Client: The target is a DUF1292 domain-containing protein.

Target sequence: MKKYWETGEKNDFGKECYKLHFSQFYEEDDENVVAGFVQDETDENIFIYVSKELNVEYDTLFADSIEDAKHQIEDMLIDHWNDEIDYLENRIKSFQDEE

Starting nanobody sequence: EVQLVESGGGLVQPGGSLRLSCAASGRTDSIRNMAWYRQAPGKGRELVAGINGGGNTYYADSVKGRFTISRDNAKNTLYLQMNSLRPEDTAVYYCAAAALRYSSSPGGYYGAEVYWGQGTLVTVSS

The predicted pose of the binder on its target:
């Protein structure tokens, strides 16, 4: 599968960890993890997430559910990749000396 | 120790607009993420929109294209611009802020400390 959420591991507080795998062209193992999160142990509406792709070491996320958290993180990745497309398109235009 | 105070709620006709504000005070430099939630009569509290310190935003499907969340870090204030209001937007709107909390547990677990405002009522009635 190109994209799937992996679960089954638990953190030190017994909360289930979620990892998003994405491989554009072919199957690879743990190197394809683009984001991960865990629900906060004390507040069900708070999630802690990480993503090297998003340049996030640790941050918080408000969400109504685990599925909502998944959707939010996927949207963040899409928005990030769209921003990269815009940046590179503008860089190419500038290099070609268009005005 | 973060205090949140909402304002800007009120009565408005369908199609109208309101701008909610949430002023944060206290140890506001610890805030990582902020959000608006709402709770309609007889329903659970639901996330409406969120924004992190880097400016990434989230919107519930029911409000996309109509609501805009923004944050003025200099004023420590969160905003929700609500346009094209509908009767189903009627709710008490709550401001929330999350700060990272470092755990003393082995492994360096990170947690969150969440602060809530008292809410501001928005009524959309024809």
């Amino acid at each position: 599968m190109k994209k799937y959420w992996e679960t089954g591991e638990k953190n030190d507080f017994g909360k289930e960890c979620y990892k998003l795998h994405f491989s554009q062209f072919y199957e690879e193992d743990d190197e394809n993890v683009v984001a991960g999160f865990v629900q906060d142990e004390t507040d069900e509406n708070i999630f802690i997430y990480v993503s090297k792709e998003l340049n996030v070491e640790y941050d918080t996320l408000f969400a109504d559910s685990i599925e909502d958290a998944k959707h939010q993180i996927e949207d963040m990745l899409i928005d990030h990749w769209n921003d990269e497309i815009d940046y590179l398109e503008n860089r190419i235009k500038s290099f070609q000396d268009e005005e | 120790e973060v205090q949140l105070v909402e304002s800007g709620g009120g009565l408005v006709q369908p199609g109208g607009s309101l701008r909610l504000s949430c002023a944060a005070s206290g140890r506001t430099d610890s805030i990582r993420n902020m959000a608006w939630y709402r709770q309609a009569p007889g329903k659970g509290r639901e996330l409406v929109a969120g924004i992190n310190g880097g400016g990434n935003t989230y919107y519930a499907d029911s409000v996309k294209g109509r609501f805009t969340i923004s944050r003025d870090n200099a004023k420590n204030t969160l905003y929700l611009q609500m346009n094209s209001l509908r009767p189903e937007d009627t709710a008490v709107y709550y401001c929330a802020a999350a700060a990272l909390r470092y755990s003393s547990s082995p492994g360096g677990y990170y947690g969150a400390e969440v602060y809530w405002g008292q809410g501001t009522l928005v009524t959309v009635s024809s």

Consultant: Every structure here, and every gain, loss or lack of change, is computed rather than measured.

Client: What happens when the first round changes binder Ala35 to Ile and Ala112 to Lys?

Consultant: Predicted binding is about unchanged, so the start remains the working design. It has no reliable pose for comparison. In the variant, Ile35 in CDR1 grazes target Ile46 and Lys112 in CDR3 forms a salt bridge with target Asp40, without net benefit.

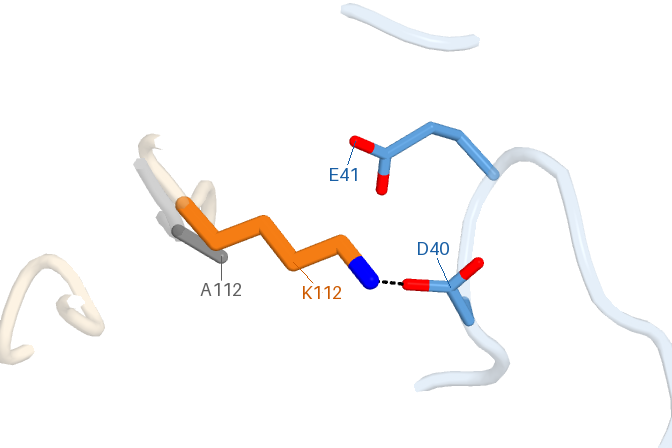
Ala112 to Lys is shown near target Asp40 and Glu41, with the old binder overlaid on the new pose, the old side chain gray, the new orange and target residues blue. Each close-up shows one of several predicted models, with close polar atoms joined by dashes; the text goes by what most predictions agree on, which may be fewer bonds.

Client: What about Ser103 to Asp with Tyr109 to Arg, in CDR3?

Consultant: The pair is predicted to be neutral and is dropped. Neither version docks convincingly, so there are no contacts to interpret.

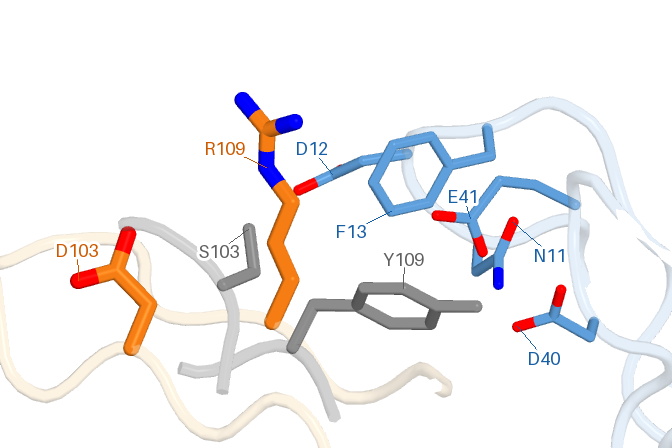
Ser103 to Asp and Tyr109 to Arg appear with target Asp12, Asp40 and Glu41.

Client: And Pro106 to Tyr, in the same loop?

Consultant: Predicted binding is again essentially unchanged. The tyrosine finds no lasting partner on the target, and proline stays.

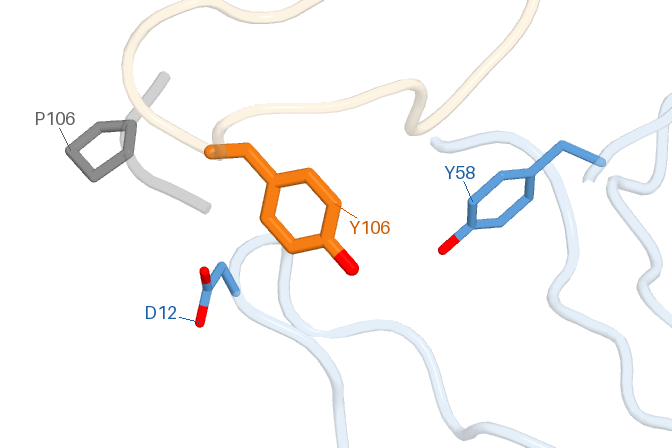
Pro106 to Tyr is shown with target Asp12 and Tyr58.

Client: How does Gly108 to Arg fare, also in CDR3?

Consultant: It is predicted to bind better and becomes the working design. Arg108 makes no consistent contact with the target, so contacts do not explain the gain. Replacing a flexible glycine might restrain the loop.

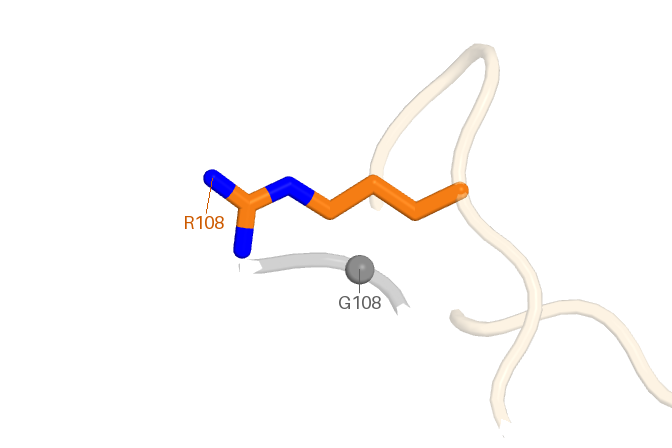
Gly108 to Arg is shown, with no target residue near enough to draw.

Client: What does Asn33 to Ser do in CDR1?

Consultant: Predicted affinity increases, and the serine is kept. Asn33 hydrogen-bonds to target Asp59 and Thr60 and rests against Phe62. Ser33 gives up Asp59 but bonds to Thr60 through both backbone and side chain, fitting against Thr60 and Phe62. Binder Arg32 also gains contact with Thr60. The shorter side chain probably lets the loop sit closer to this target strand.

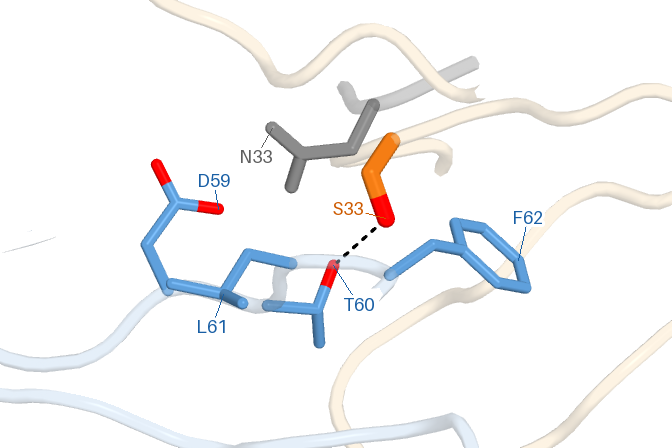
Asn33 to Ser is shown beside target Asp59, Thr60 and Phe62.

Client: Next door, what about Arg32 to Trp?

Consultant: That is a predicted loss, so arginine stays. Arg32 lies against target Asp59 and Thr60, whereas tryptophan keeps only Asp59. New contacts elsewhere, from binder Tyr58 to target Asp68 and binder Val114 to target Asp43, do not compensate. A flexible, positive side chain may suit this acidic spot better than a rigid ring.

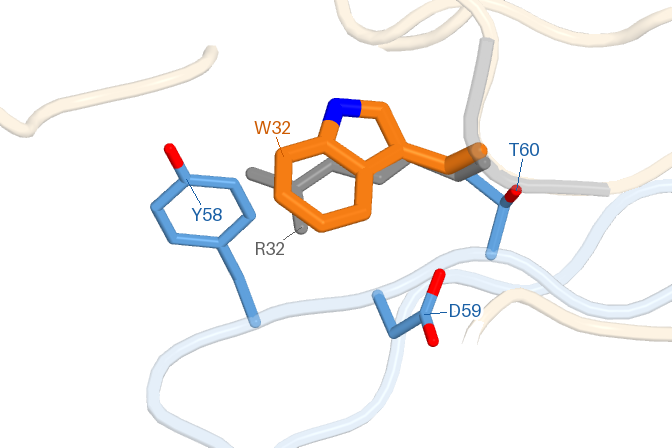
Arg32 to Trp appears with target Tyr58, Asp59 and Thr60.

Client: And Arg32 to Lys?

Consultant: This replacement is predicted to be neutral and is not adopted. Lysine preserves the contacts with target Asp59 and Thr60, supporting the idea that either long, positive side chain serves.

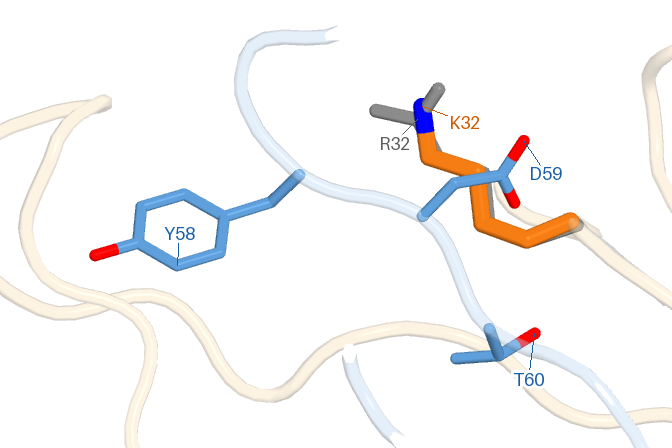
Arg32 to Lys appears with target Tyr58, Asp59 and Thr60.

Client: What comes of Ser33 to Tyr with Ala35 to Phe?

Consultant: Predicted binding is greatly reduced, and both are discarded. Binder Ser33 and Ala35 both nestle against target Phe62, while the variant has no dependable pose. Two aromatic rings plausibly overcrowd that space, though neither can be blamed alone.

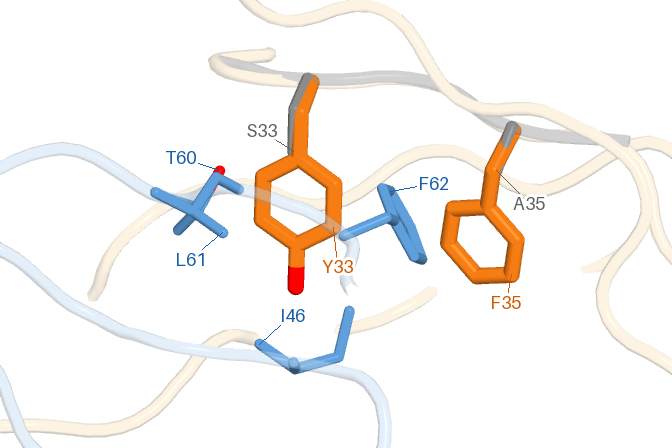
Ser33 to Tyr and Ala35 to Phe are overlaid on the earlier pose near target Ile46, Thr60 and Phe62.

Client: How about Gly53 to Ser, in CDR2, with Arg108 to Glu?

Consultant: Together they give a predicted gain and enter the working design. Ser53 hydrogen-bonds to target Asp59, where glycine has no stable contact. Arg108 by now just brushes target Tyr58, and Glu108 has no regular partner, so a positive charge seems unnecessary there. Elsewhere, binder Tyr37 and Tyr58 gain hydrogen bonds to target Asn45 and Asp68 respectively, and binder Leu47 meets target Asp64. The credit belongs to the pair.

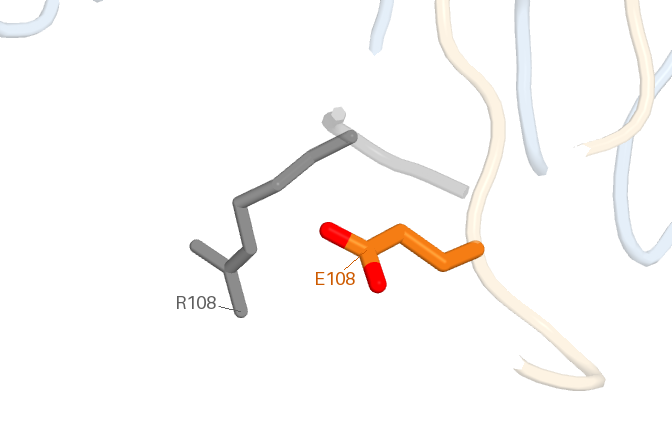
Arg108 to Glu is shown with the old binder overlaid on the new pose and no target residue close enough to draw.

Client: Then Ser53 to Leu with Tyr102 to Pro?

Consultant: Predicted binding is improved, and both carry forward. Leu53 loses the hydrogen bond and only skims target Asp59, while neither residue at CDR3 position 102 holds a contact, so the local contacts explain little. Binder Ser105 does gain a hydrogen bond to target Asp12. Proline may shape the loop to allow it, but this round does not separate the replacements.

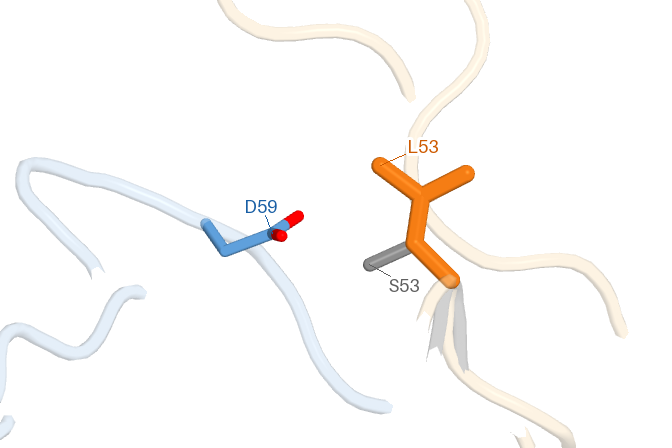
Ser53 to Leu is shown beside target Asp59.

Client: What follows from Ala35 to Glu and Asn56 to Tyr?

Consultant: A large predicted loss, so neither is kept. Glu35 still touches target Phe62, but puts a charge against a nonpolar ring. In CDR2, Asn56 lies against target Met76 and hydrogen-bonds to Asp79; tyrosine contacts Gln72 and Met76 without that bond. Binder Tyr37 also loses target Asn45, and binder Glu108 comes near the like-charged target Asp12. Either replacement could be responsible.

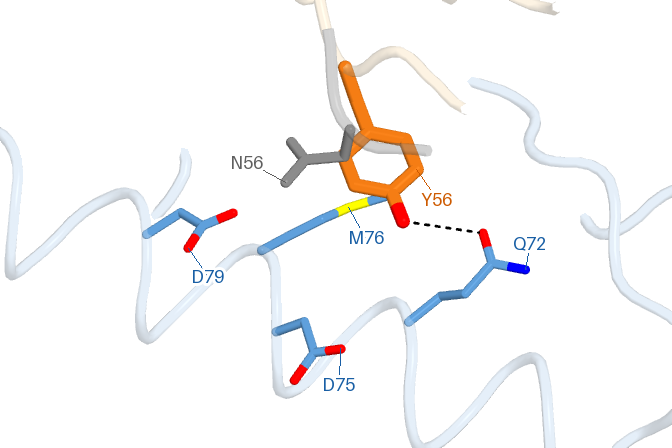
Asn56 to Tyr is shown with target Gln72, Met76 and Asp79.

Client: And Ser33 to Tyr combined with Ala112 to Lys?

Consultant: This variant is predicted to bind far worse and is set aside. Tyr33 touches target Ile46, Thr60 and Phe62 but lacks serine's hydrogen bonds. Lys112 forms a salt bridge with target Asp40, replacing alanine's backbone bond to Asp40 and its contact with Ile46. The pose shifts, pulling binder Arg32 and Ala35 off their partners. Both variants with Tyr33 fare badly, which suggests, without isolating it, that bulk there is costly.

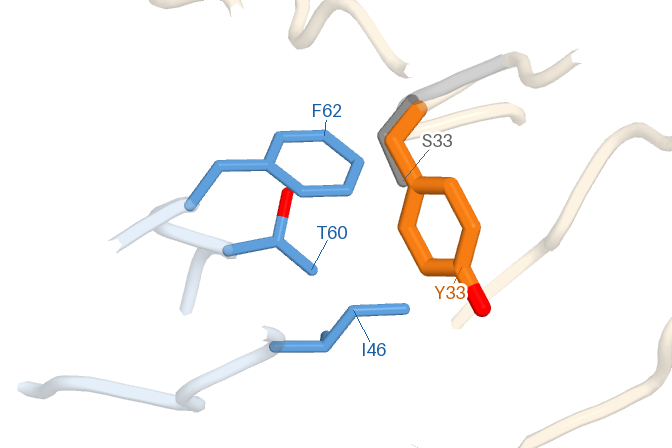
Ser33 to Tyr appears near target Ile46, Thr60 and Phe62, with the old binder overlaid on the new pose.

Client: What about Ser33 to Arg with Ser105 to Gly?

Consultant: Predicted affinity decreases sharply, and the working design stands. No credible pose remains. The replacements remove the hydroxyls that bond to target Thr60 and Asp12. Arginine is probably too large for position 33, although glycine may also loosen CDR3.

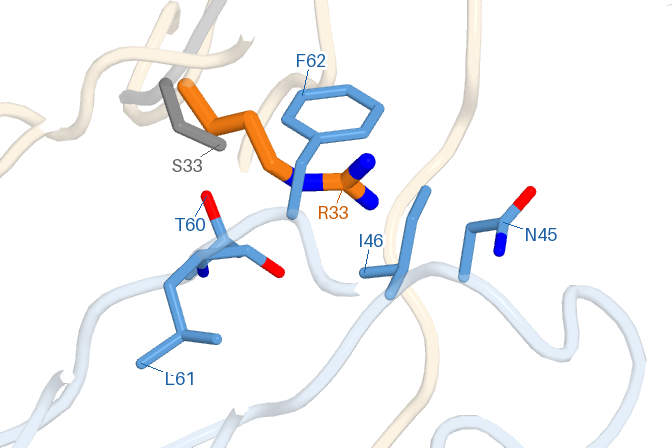
Ser33 to Arg is overlaid on the earlier pose near target Ile46, Thr60 and Phe62.

Client: How do Asn52 to Met and Leu100 to Tyr fare?

Consultant: The pair is predicted to be strongly deleterious and is rejected. Asn52 in CDR2 lightly touches target Tyr49, Thr60 and Met76, while Leu100 in CDR3 sits against target Ile48, Tyr58 and Thr60. The variant cannot be placed reliably. Tyrosine may overfill leucine's site, but methionine could contribute too.

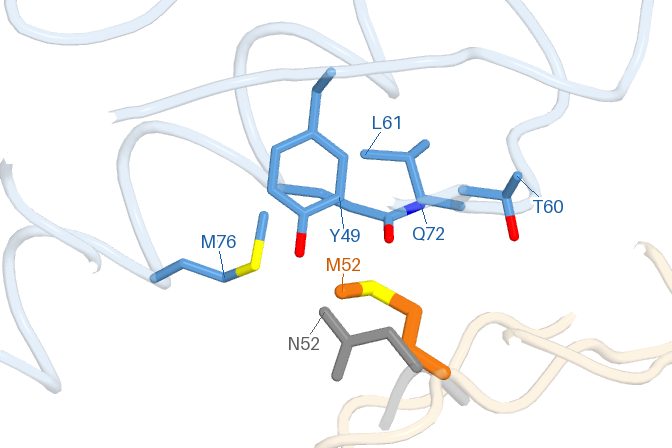
Asn52 to Met is shown with target Tyr49, Thr60 and Met76.

Client: And Asn52 to Trp with Asn56 to Tyr?

Consultant: Predicted binding is much reduced, so both asparagines stay. Trp52 presses against target Leu61 and Met76, and Tyr56 against target Asp75, Met76 and Asp79, losing the hydrogen bond to Asp79. Binder Ser33 loses its backbone bond to target Thr60, and binder Tyr37 its bond to target Asn45. Despite new contacts elsewhere, bulk against the target helix seems to disturb the fit along the strand.

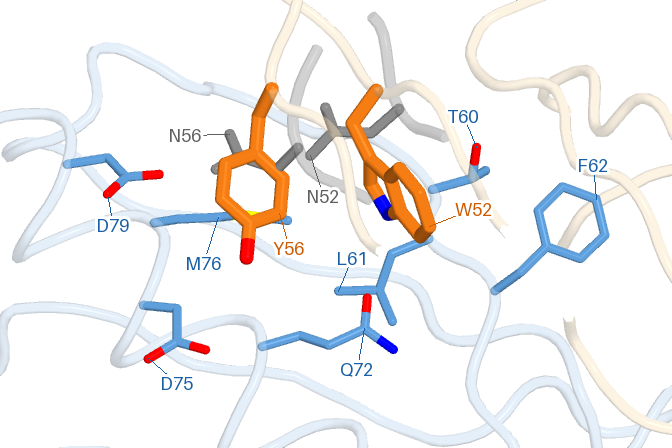
Asn52 to Trp and Asn56 to Tyr appear with target Leu61, Asp75, Met76 and Asp79.

Client: What do Leu100 to Val and Tyr110 to Leu do in CDR3?

Consultant: They are predicted to bind worse and are not retained. Val100 touches target Tyr58 and Asp59 but no longer Ile48 or Thr60, while Leu110 keeps tyrosine's contact with target Tyr58. Binder Tyr109 picks up target Ile48, but binder Ser105 loses its bond to target Asp12. Valine may be too short, though its effect is not isolated.

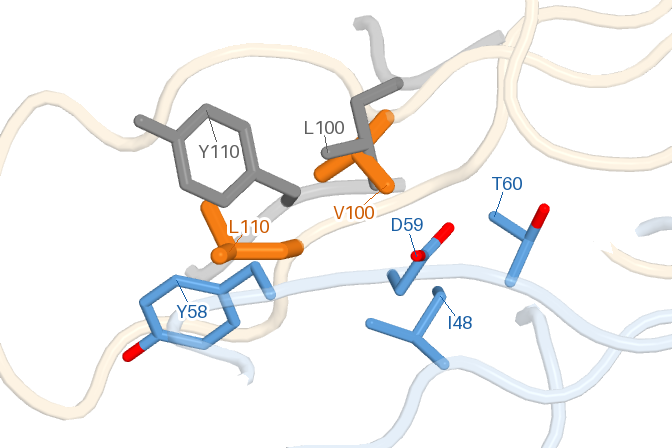
Leu100 to Val and Tyr110 to Leu are shown with target Ile48, Tyr58, Asp59 and Thr60.

Client: And Gly107 to Tyr?

Consultant: Predicted binding is about the same, so glycine stays. Either residue only brushes target Asp12, and the ring adds no new partner for CDR3.

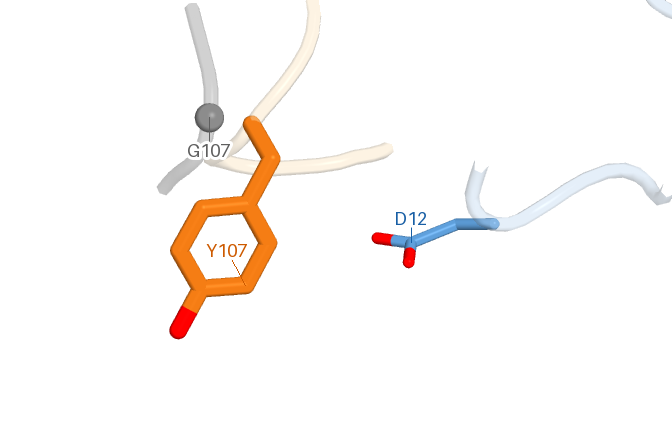
Gly107 to Tyr is shown near target Asp12.

Client: Which design is best overall?

Consultant: The working design from round ten, which differs from the start by Asn33 to Ser, Gly53 to Leu, Tyr102 to Pro and Gly108 to Glu. It is predicted to bind far better than the start, with moderate confidence in the modelled interface.

Final sequence: EVQLVESGGGLVQPGGSLRLSCAASGRTDSIRSMAWYRQAPGKGRELVAGINLGGNTYYADSVKGRFTISRDNAKNTLYLQMNSLRPEDTAVYYCAAAALRPSSSPGEYYGAEVYWGQGTLVTVSS

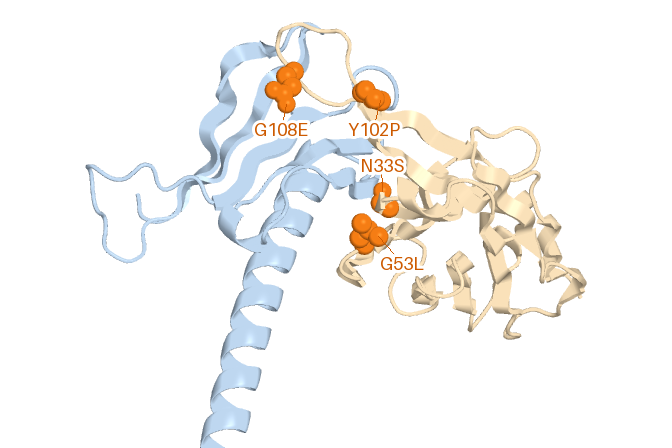
The final complex shows the target in pale blue and the binder in pale orange, with side chains that differ from the start as orange spheres.

Client: So what does this target want from a binder?

Consultant: The predictions favor a close fit against target Thr60 and Phe62. On the binder, that means a small hydrogen-bonding serine at 33, with alanines at 35, 96 and 98. They also favor a long, positive residue at 32 beside target Asp59, leucine at 100 reaching target Ile48, and asparagine at 56 bonding to target Asp79.

Around this center, binder Tyr37 and Leu47 meet target Asn45 and Phe62, and binder Tyr58 bonds to target Asp64 and Asp68. Binder Arg101, Ser105 and the Ala112 backbone engage target Glu41, Asp12 and Asp40 respectively. Binder Leu53, Pro102 and Glu108 accompany predicted gains with little direct contact.

The predictions disfavor tryptophan at 32. Less certainly, because the replacements come in pairs, they disfavor bulk at 33, 52 and 56, a ring or negative charge at 35, and valine or tyrosine at 100. New contacts appear to be worth little if they cost the fit along the target strand.